# Side-chain swaps in a minibinder directed at a cupin protein

The target is a cupin domain-containing protein from Leyella lascolaii. Its site, addressed here by a helical minibinder of 67 residues, is a surface formed from strands, loops and a short stretch of helix.

Target sequence: MRKADLNSIAPQPTSHGCGMKRVLVSNGDVSSPVTQIAVTSLVKGERTGRHSHPTMDEFFLVRRGSIRITVGEDTEVFGADGFVSVPAGTAHEMEAVTDCEILTIGCAVV

Starting binder sequence: SRERLERLLKLVGKAFAPYKEGGEILEFIRNGKKEEALALMEKVKKEHPSEIDPGEFQFLYKQVKNL

The predicted pose of the binder on its target:
Amino acid sequence: MRKADLNSIAPQPTSHGCGMKRVLVSNGDVSSPVTQIAVTSLVKGERTGRHSHPTMDEFFLVRRGSIRITVGEDTEVFGADGFVSVPAGTAHEMEAVTDCEILTIGCAVV
Amino acid sequence: SRERLERLLKLVGKAFAPYKEGGEILEFIRNGKKEEALALMEKVKKEHPSEIDPGEFQFLYKQVKNL
């Protein structure tokens, strides 16, 4: 059994220059192609830069708040329980409309 | 297996295409020089820490290590 309590995980910076994340699963913890499962927090107005991940899909479930997500050329605002996936190699970016929390799952393309 | 190696070469190639070391990493993998490939992958990640996703890197690193 692999278990964790989000409240016990020290937040760390994301690789995007903004936002904080609490990592529940790293690839080193599993035998599957899961690259990461984390909860990402953004403060209102924070933005990731436009970027892509050549070899992994990403999946985002909004836990609370609202976030504007652009995938390719399509932009939409997602509230709580909103879900979007980003295929490997697809450019995307995010902007927090309010303070928000996002469950983020990465999975390598195999 | 040849299929696994070819898929891994494609993935590593895509992830490291922006970097001058990309071709050398692939050649090390093709020639069975995995320690050299891993060291060069680490160098690139260290030099470009915000450009290569940490989880994506860890997955690819593990795949090369387990060849």
């Amino acid at each position: 059994m692999r278990k964790a309590d989000l409240n016990s995980i020290a937040p760390q910076p994301t690789s995007h220059g903004c936002g904080m994340k609490r990592v529940l699963v790293s690839n080193g913890d599993v035998s599957s192609p899961v690259t990461q499962i984390a909860v990402t927090s953004l403060v209102k107005g924070e933005r990731t830069g436009r970027h892509s991940h050549p070899t992994m899909d990403e999946f985002f479930l909004v836990r609370r708040g609202s976030i504007r997500i652009t995938v390719g050329e399509d932009t939409e605002v997602f509230g709580a329980d909103g879900f979007v996936s980003v295929p490997a190699g697809t450019a995307h970016e995010m902007e927090a409309v309010t303070d928000c929390e996002i469950l983020t799952i990465g999975c390598a393309v195999v | 297996s040849r299929e696994r190696l070819e898929r891994l070469l494609k993935l590593v190639g895509k992830a490291f295409a922006p970097y001058k070391e990309g071709g050398e990493i692939l050649e090390f993998i093709r020639n069975g020089k995995k320690e050299e490939a891993l060291a060069l992958m680490e160098k690139v990640k260290k030099e470009h820490p915000s450009e290569i996703d940490p989880g994506e890197f860890q997955f690819l690193y593990k795949q090369v290590k387990n060849l």

All structures are computed, and the effect of each swap is inferred from the predicted interface rather than measured.

The starting binder engages mainly through its fourth helix. There, E56 lies against target H53, T55 and M56, Q58 against target N27, and F59 against target N27, P33, A108 and V110, while K62 hydrogen-bonds to target N27 and V30. Binder L11, in the first helix, and D53, in a loop, extend the interface. Each mutant is made from the best design so far and compared with it.

(1) K14I replaces a lysine in the binder's first helix that only grazes target P54 and T55. Once this swap is made, the predicted interaction is weakened. The mutant has no reliable placement on the target, so its contacts cannot be read. A flexible, charged side chain may suit this rim position better than a β-branched hydrophobic one, and the lysine stays.

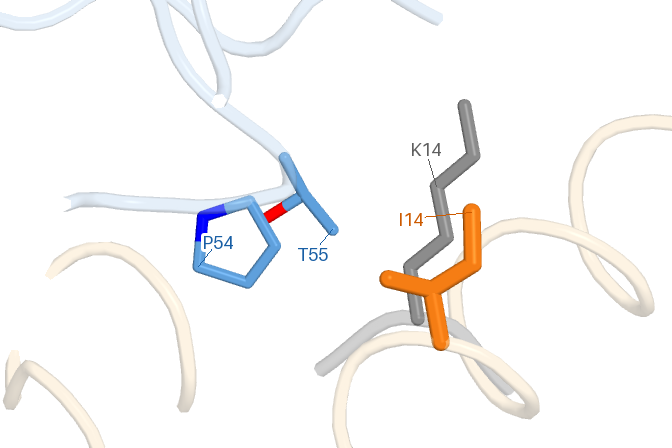
K14I beside target P54 and T55, with the old side chain in gray, the new one in orange and target residues in blue. Here and below, any dashes link polar atoms that lie close in one sampled model; the description keeps to bonds found in a majority of the models.

(2) Consider next L38A, which shortens a leucine in the binder's third helix that has no lasting contact with the target. Predicted binding is essentially unchanged. The alanine makes no lasting contact either, which probably explains the tolerance. The swap is not carried forward.

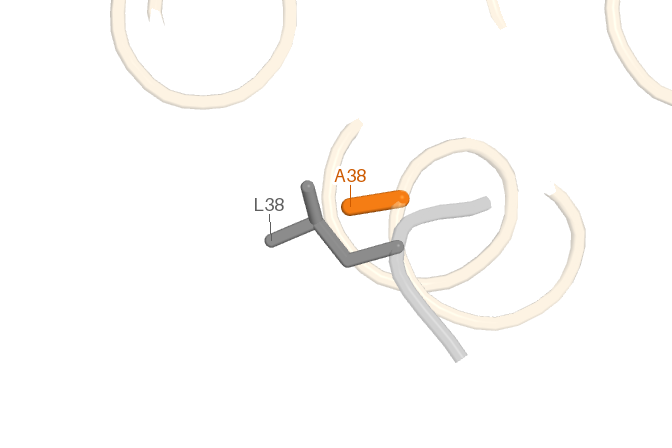
L38A, with no target residue near enough to be drawn.

(3) K14I/P54L pairs the earlier swap near target P54 and T55 with replacement of the binder's own P54, a fourth-helix residue that brushes target S15. When the pair is modeled, the complex is greatly destabilized, and no dependable binding arrangement emerges. Since the loss exceeds that of K14I alone, the proline may be useful, perhaps in shaping the start of its helix. The starting design stands.

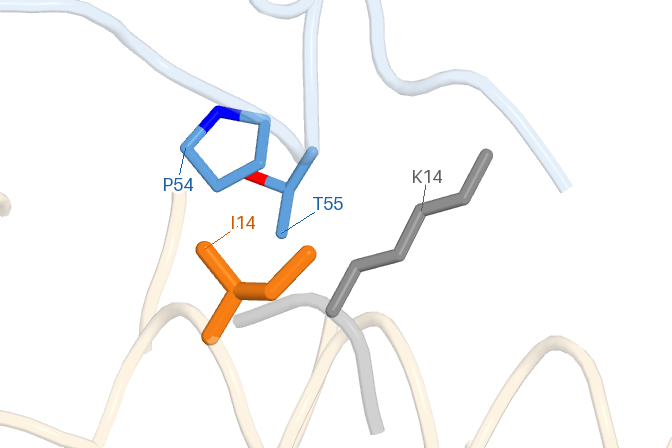
The K14I swap of this pair, with target P54 and T55.

(4) F59H exchanges the binder's fourth-helix phenylalanine, which rests against target N27, P33, A108 and V110. With this swap in place, the predicted interaction is greatly strengthened. Histidine keeps the packing against target P33 and A108, and its backbone now hydrogen-bonds to target N27. A smaller, more polar ring plausibly suits a patch where nonpolar side chains adjoin polar groups. This mutant becomes the best design so far.

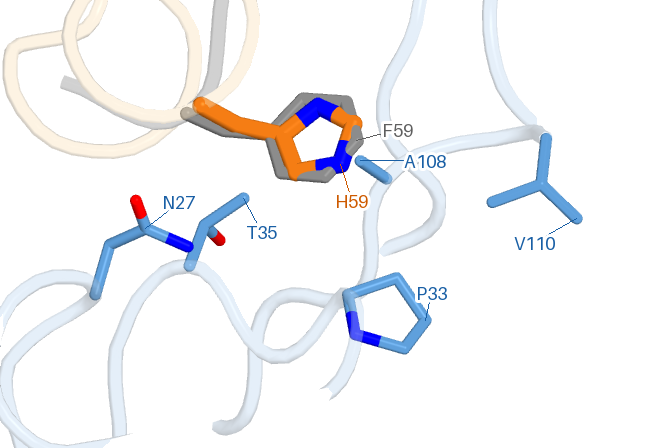
F59H among target N27, P33, T35, A108 and V110.

(5) The next swap, Q58T, concerns the neighboring binder glutamine, which leans on target N27. It is predicted to hurt binding severely, and the binder can no longer be placed with confidence. Threonine may be too short to reach that asparagine, and its β-branching is less favorable in a helix. The glutamine is retained.

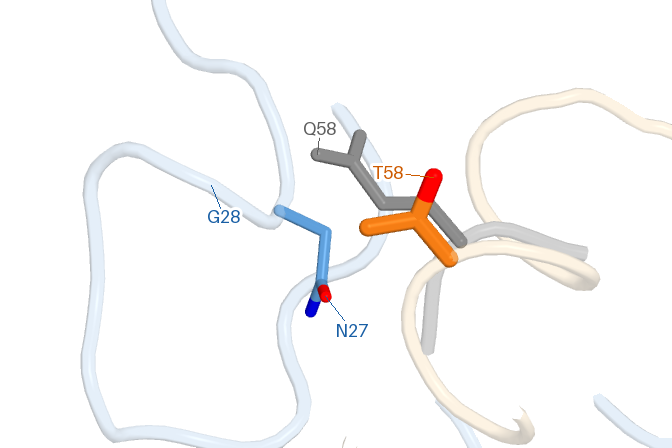
Q58T with target N27 and G28.

(6) S50N/E56S alters a binder loop serine that skims target S15, together with the glutamate that packs against target H53, T55 and M56 and hydrogen-bonds to the side chain and backbone of T55. When these swaps are modeled, the complex is strongly destabilized, and its geometry is uncertain. Serine probably cannot span the distance that glutamate bridges, although S50N may share the blame. Neither swap is kept.

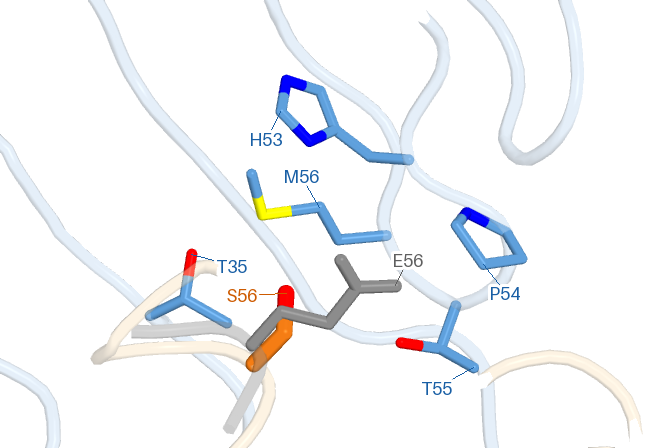
E56S with target T35, H53, P54, T55 and M56.

(7) K14I/E56S changes the same binder glutamate along with the lysine at the edge of target P54 and T55. Once both swaps are made, the predicted interaction is severely undermined, and no trustworthy contacts can be assigned. Loss of the glutamate's hydrogen bonds is again a likely cause, but K14I is itself unfavorable in the starting design. The F59H mutant remains the best design so far.

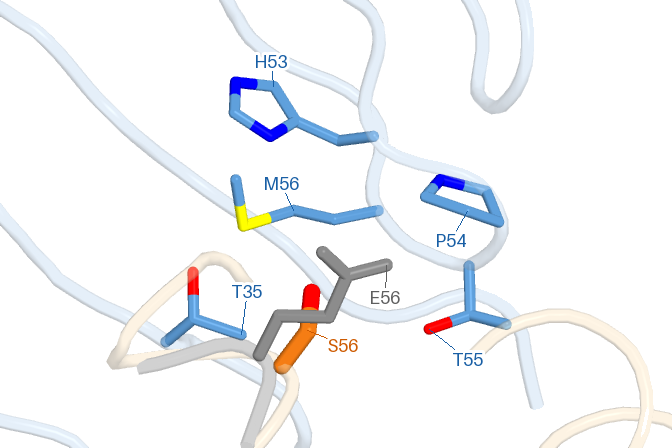
E56S, with the mutant laid onto the earlier design's pose, beside target T35, H53, P54, T55 and M56.

(8) Take now L11I/L60I, in which binder L11 starts out against target T55 and V109, and binder L60 only just reaches T55. The pair is expected to hurt binding. I11 meets target T55 and V110, and I60 settles against T55, so the contacts offer no clear explanation. Isoleucine's lower helix propensity may contribute. Both swaps are set aside.

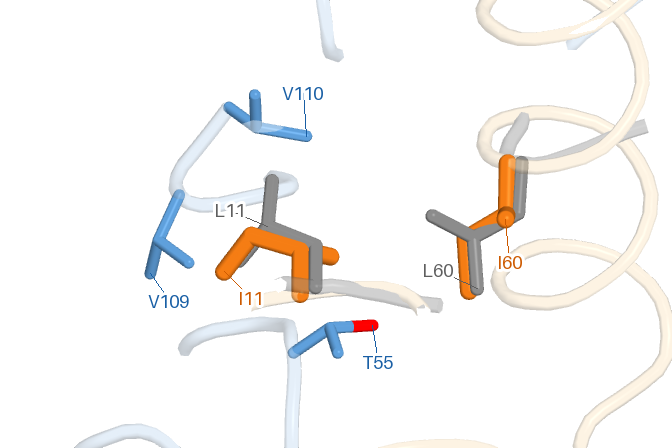
L11I/L60I with target T55, V109 and V110.

(9) A15Q/H59R replaces a first-helix alanine lying lightly against target P54 and T55, and the histidine that engages target N27, P33 and A108. When this mutant is modeled, the complex is destabilized. The binder sits differently, with its Q15 grazing target N27 and its R59 finding no stable partner. Arginine may fit poorly where a compact ring sat, though the swaps are not tested separately. Neither is adopted.

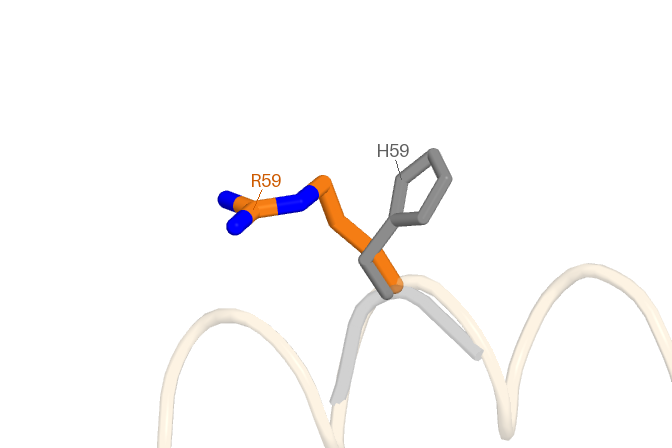
H59R, with the old binder laid onto the new pose and no target residue near enough to be drawn.

(10) P54S/E56V removes the binder proline that brushes target S15 and the glutamate seated on target H53, T55 and M56. With both swaps made, the computed interaction is much weaker, and the binder has no well-defined position. Valine's side chain cannot hydrogen-bond to target T55, and serine may loosen the start of the fourth helix. The mutant is discarded.

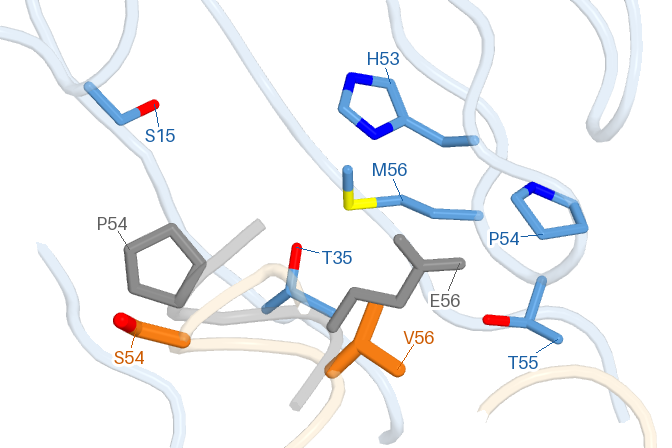
P54S/E56V with target S15, T35, H53, P54, T55 and M56.

(11) The next pair, Q58E/H59F, puts a charge on the binder residue lying against target N27 and restores phenylalanine where histidine meets target N27, P33 and A108. It is predicted to hurt binding greatly, and yields no reliable structure of the complex. The reversal presumably forfeits the benefit of F59H, which leaves the effect of Q58E unresolved. Binder Q58 and H59 stay.

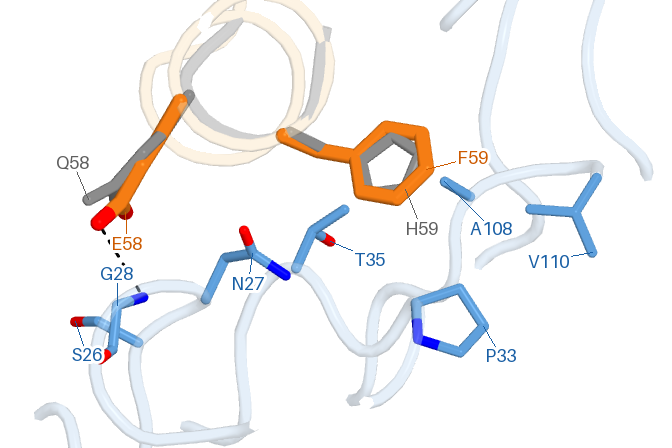
Q58E/H59F with target S26, N27, G28, P33, T35, A108 and V110.

(12) K10E/L11S changes adjacent residues of the binder's first helix, a lysine without persistent target contact and the leucine against target T55 and V109. When the pair is modeled, the complex is stabilized. S11 lies against target T55 and V110, binder L8 gains contact with V110, and binder H59 adds hydrogen bonds to target N27 and the backbone of V110. The smaller serine may let the target's C-terminal end settle closer, although the charge reversal could also contribute. Both swaps join F59H in the best design so far.

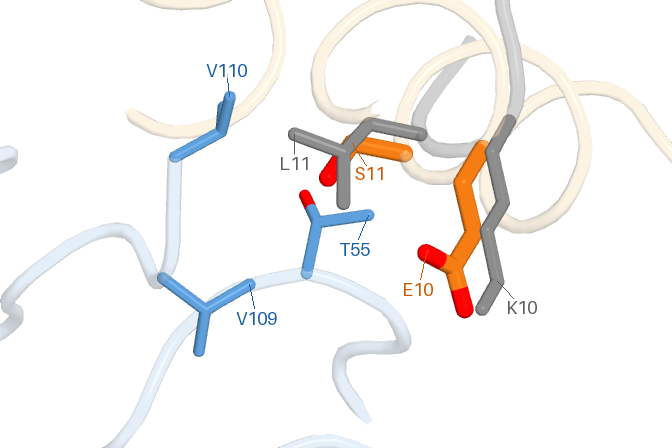
K10E/L11S with target T55, V109 and V110.

(13) S11K/K14M replaces the new binder serine, against target T55 and V110, and the lysine bordering target P54 and T55. Once these swaps are made, the predicted interaction is sharply weakened, and the binder's placement becomes doubtful. A long, charged residue may crowd position 11, and losing K14 may carry its own cost. Neither swap is retained.

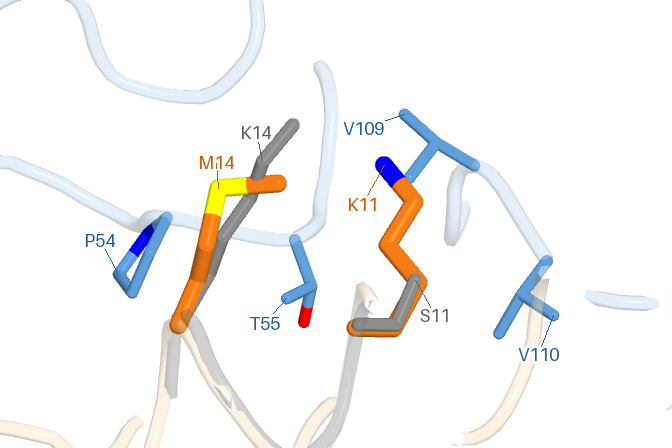
S11K/K14M, with the mutant laid onto the earlier design's pose, beside target P54, T55, V109 and V110.

(14) Consider D53A, which trims a binder loop aspartate that packs against target H53 and M56 and, in the starting design, lies near the like charge of target E58. It is expected to hurt binding substantially. Alanine scarcely reaches target H53 and M56. Binder H59 and K62 lose hydrogen bonds to target N27, although the backbone of binder G55 now bonds to it. The aspartate may therefore help align the fourth helix, outweighing any repulsion, and it is kept.

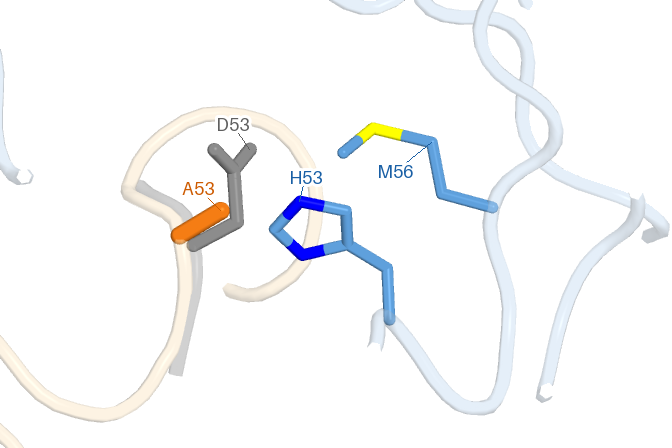
D53A with target H53 and M56.

(15) A15L/S50K enlarges the binder alanine at the edge of target P54 and T55 and replaces a loop serine that now has no consistent target contact. When these swaps are modeled, the complex is stabilized. L15 still only grazes the same residues, and K50 has no steady partner. Meanwhile, binder L8 loses its packing against target V110, binder D53 its packing against target M56, and binder H59 its side-chain hydrogen bond to target N27. The contacts do not explain the gain, and neither swap can be credited alone. This mutant becomes the best design so far.

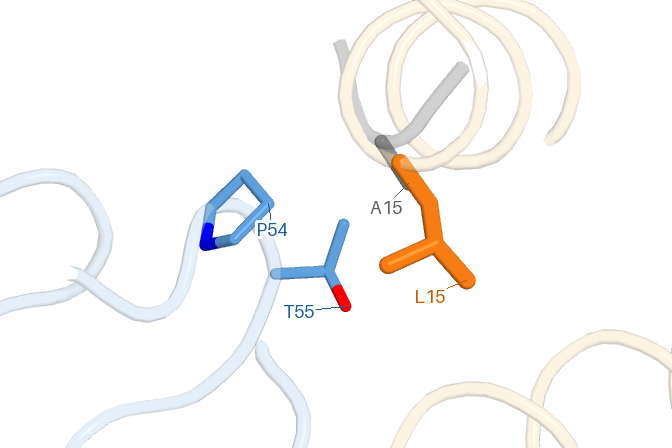
A15L with target P54 and T55.

(16) G55L/E56A replaces a fourth-helix glycine that just touches target N27 and T35, and the glutamate that lies on target H53, T55 and M56 and now hydrogen-bonds to both T55 and M56. Once the pair is introduced, the predicted interaction is severely undermined. L55 packs against target Q36 and M56, and binder H59 rearranges against target N27 and T35, but A56 merely skims target T55. The added packing apparently cannot replace the glutamate's hydrogen bonds, and leucine's bulk may itself displace the helix. The swaps are dropped.

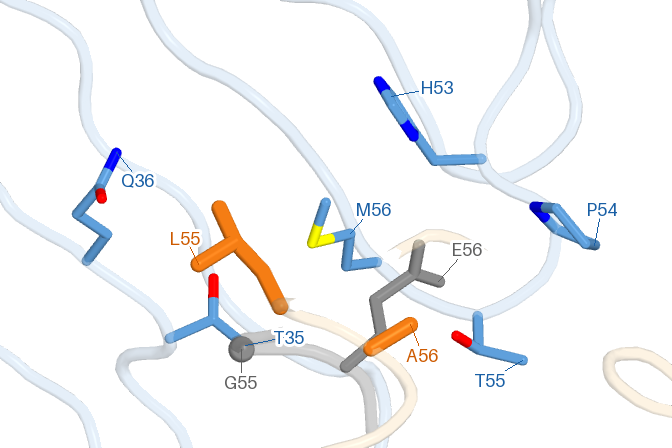
G55L/E56A with target T35, Q36, H53, P54, T55 and M56.

The best design overall is mutant 15, which carries K10E/L11S/A15L/S50K/F59H and is predicted to bind far better than the starting design.

Final binder sequence: SRERLERLLESVGKLFAPYKEGGEILEFIRNGKKEEALALMEKVKKEHPKEIDPGEFQHLYKQVKNL

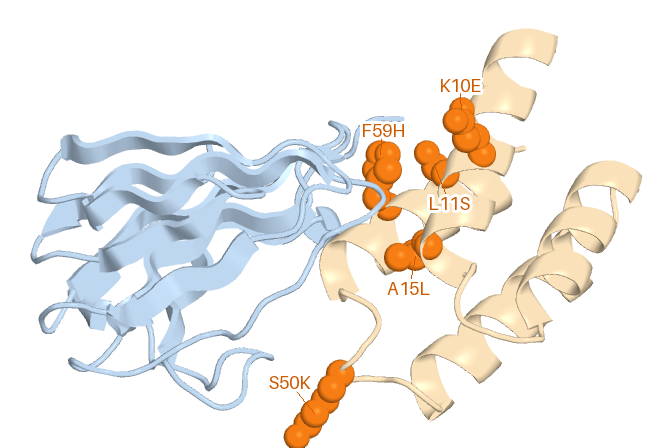
The whole final complex, with the target in pale blue, the binder in pale orange and the side chains that differ from the start as orange spheres.

The predictions favor a binder whose fourth helix combines close packing with hydrogen bonds, notably to the target's backbone. At binder position 56 they favor glutamate, which reaches target T55 and M56. Every mutant with serine, valine or alanine there fares far worse, although each carries a second swap. At position 59 they favor histidine over phenylalanine, with the ring against target P33 and A108 and hydrogen bonds to target N27 and V110. Binder Q58 and the unvaried K62 supply long polar side chains around target N27, while D53 appears to support the helix from the preceding loop.

On the binder's first helix, the predictions favor a small serine at position 11 and leucine at position 15, on the evidence of pairs with K10E and S50K respectively, along with retention of K14. They argue against shortening D53, Q58 or E56 and, less directly, against replacing binder P54, placing a long cationic side chain at position 11 or 59, or introducing β-branched residues where the helices face the target.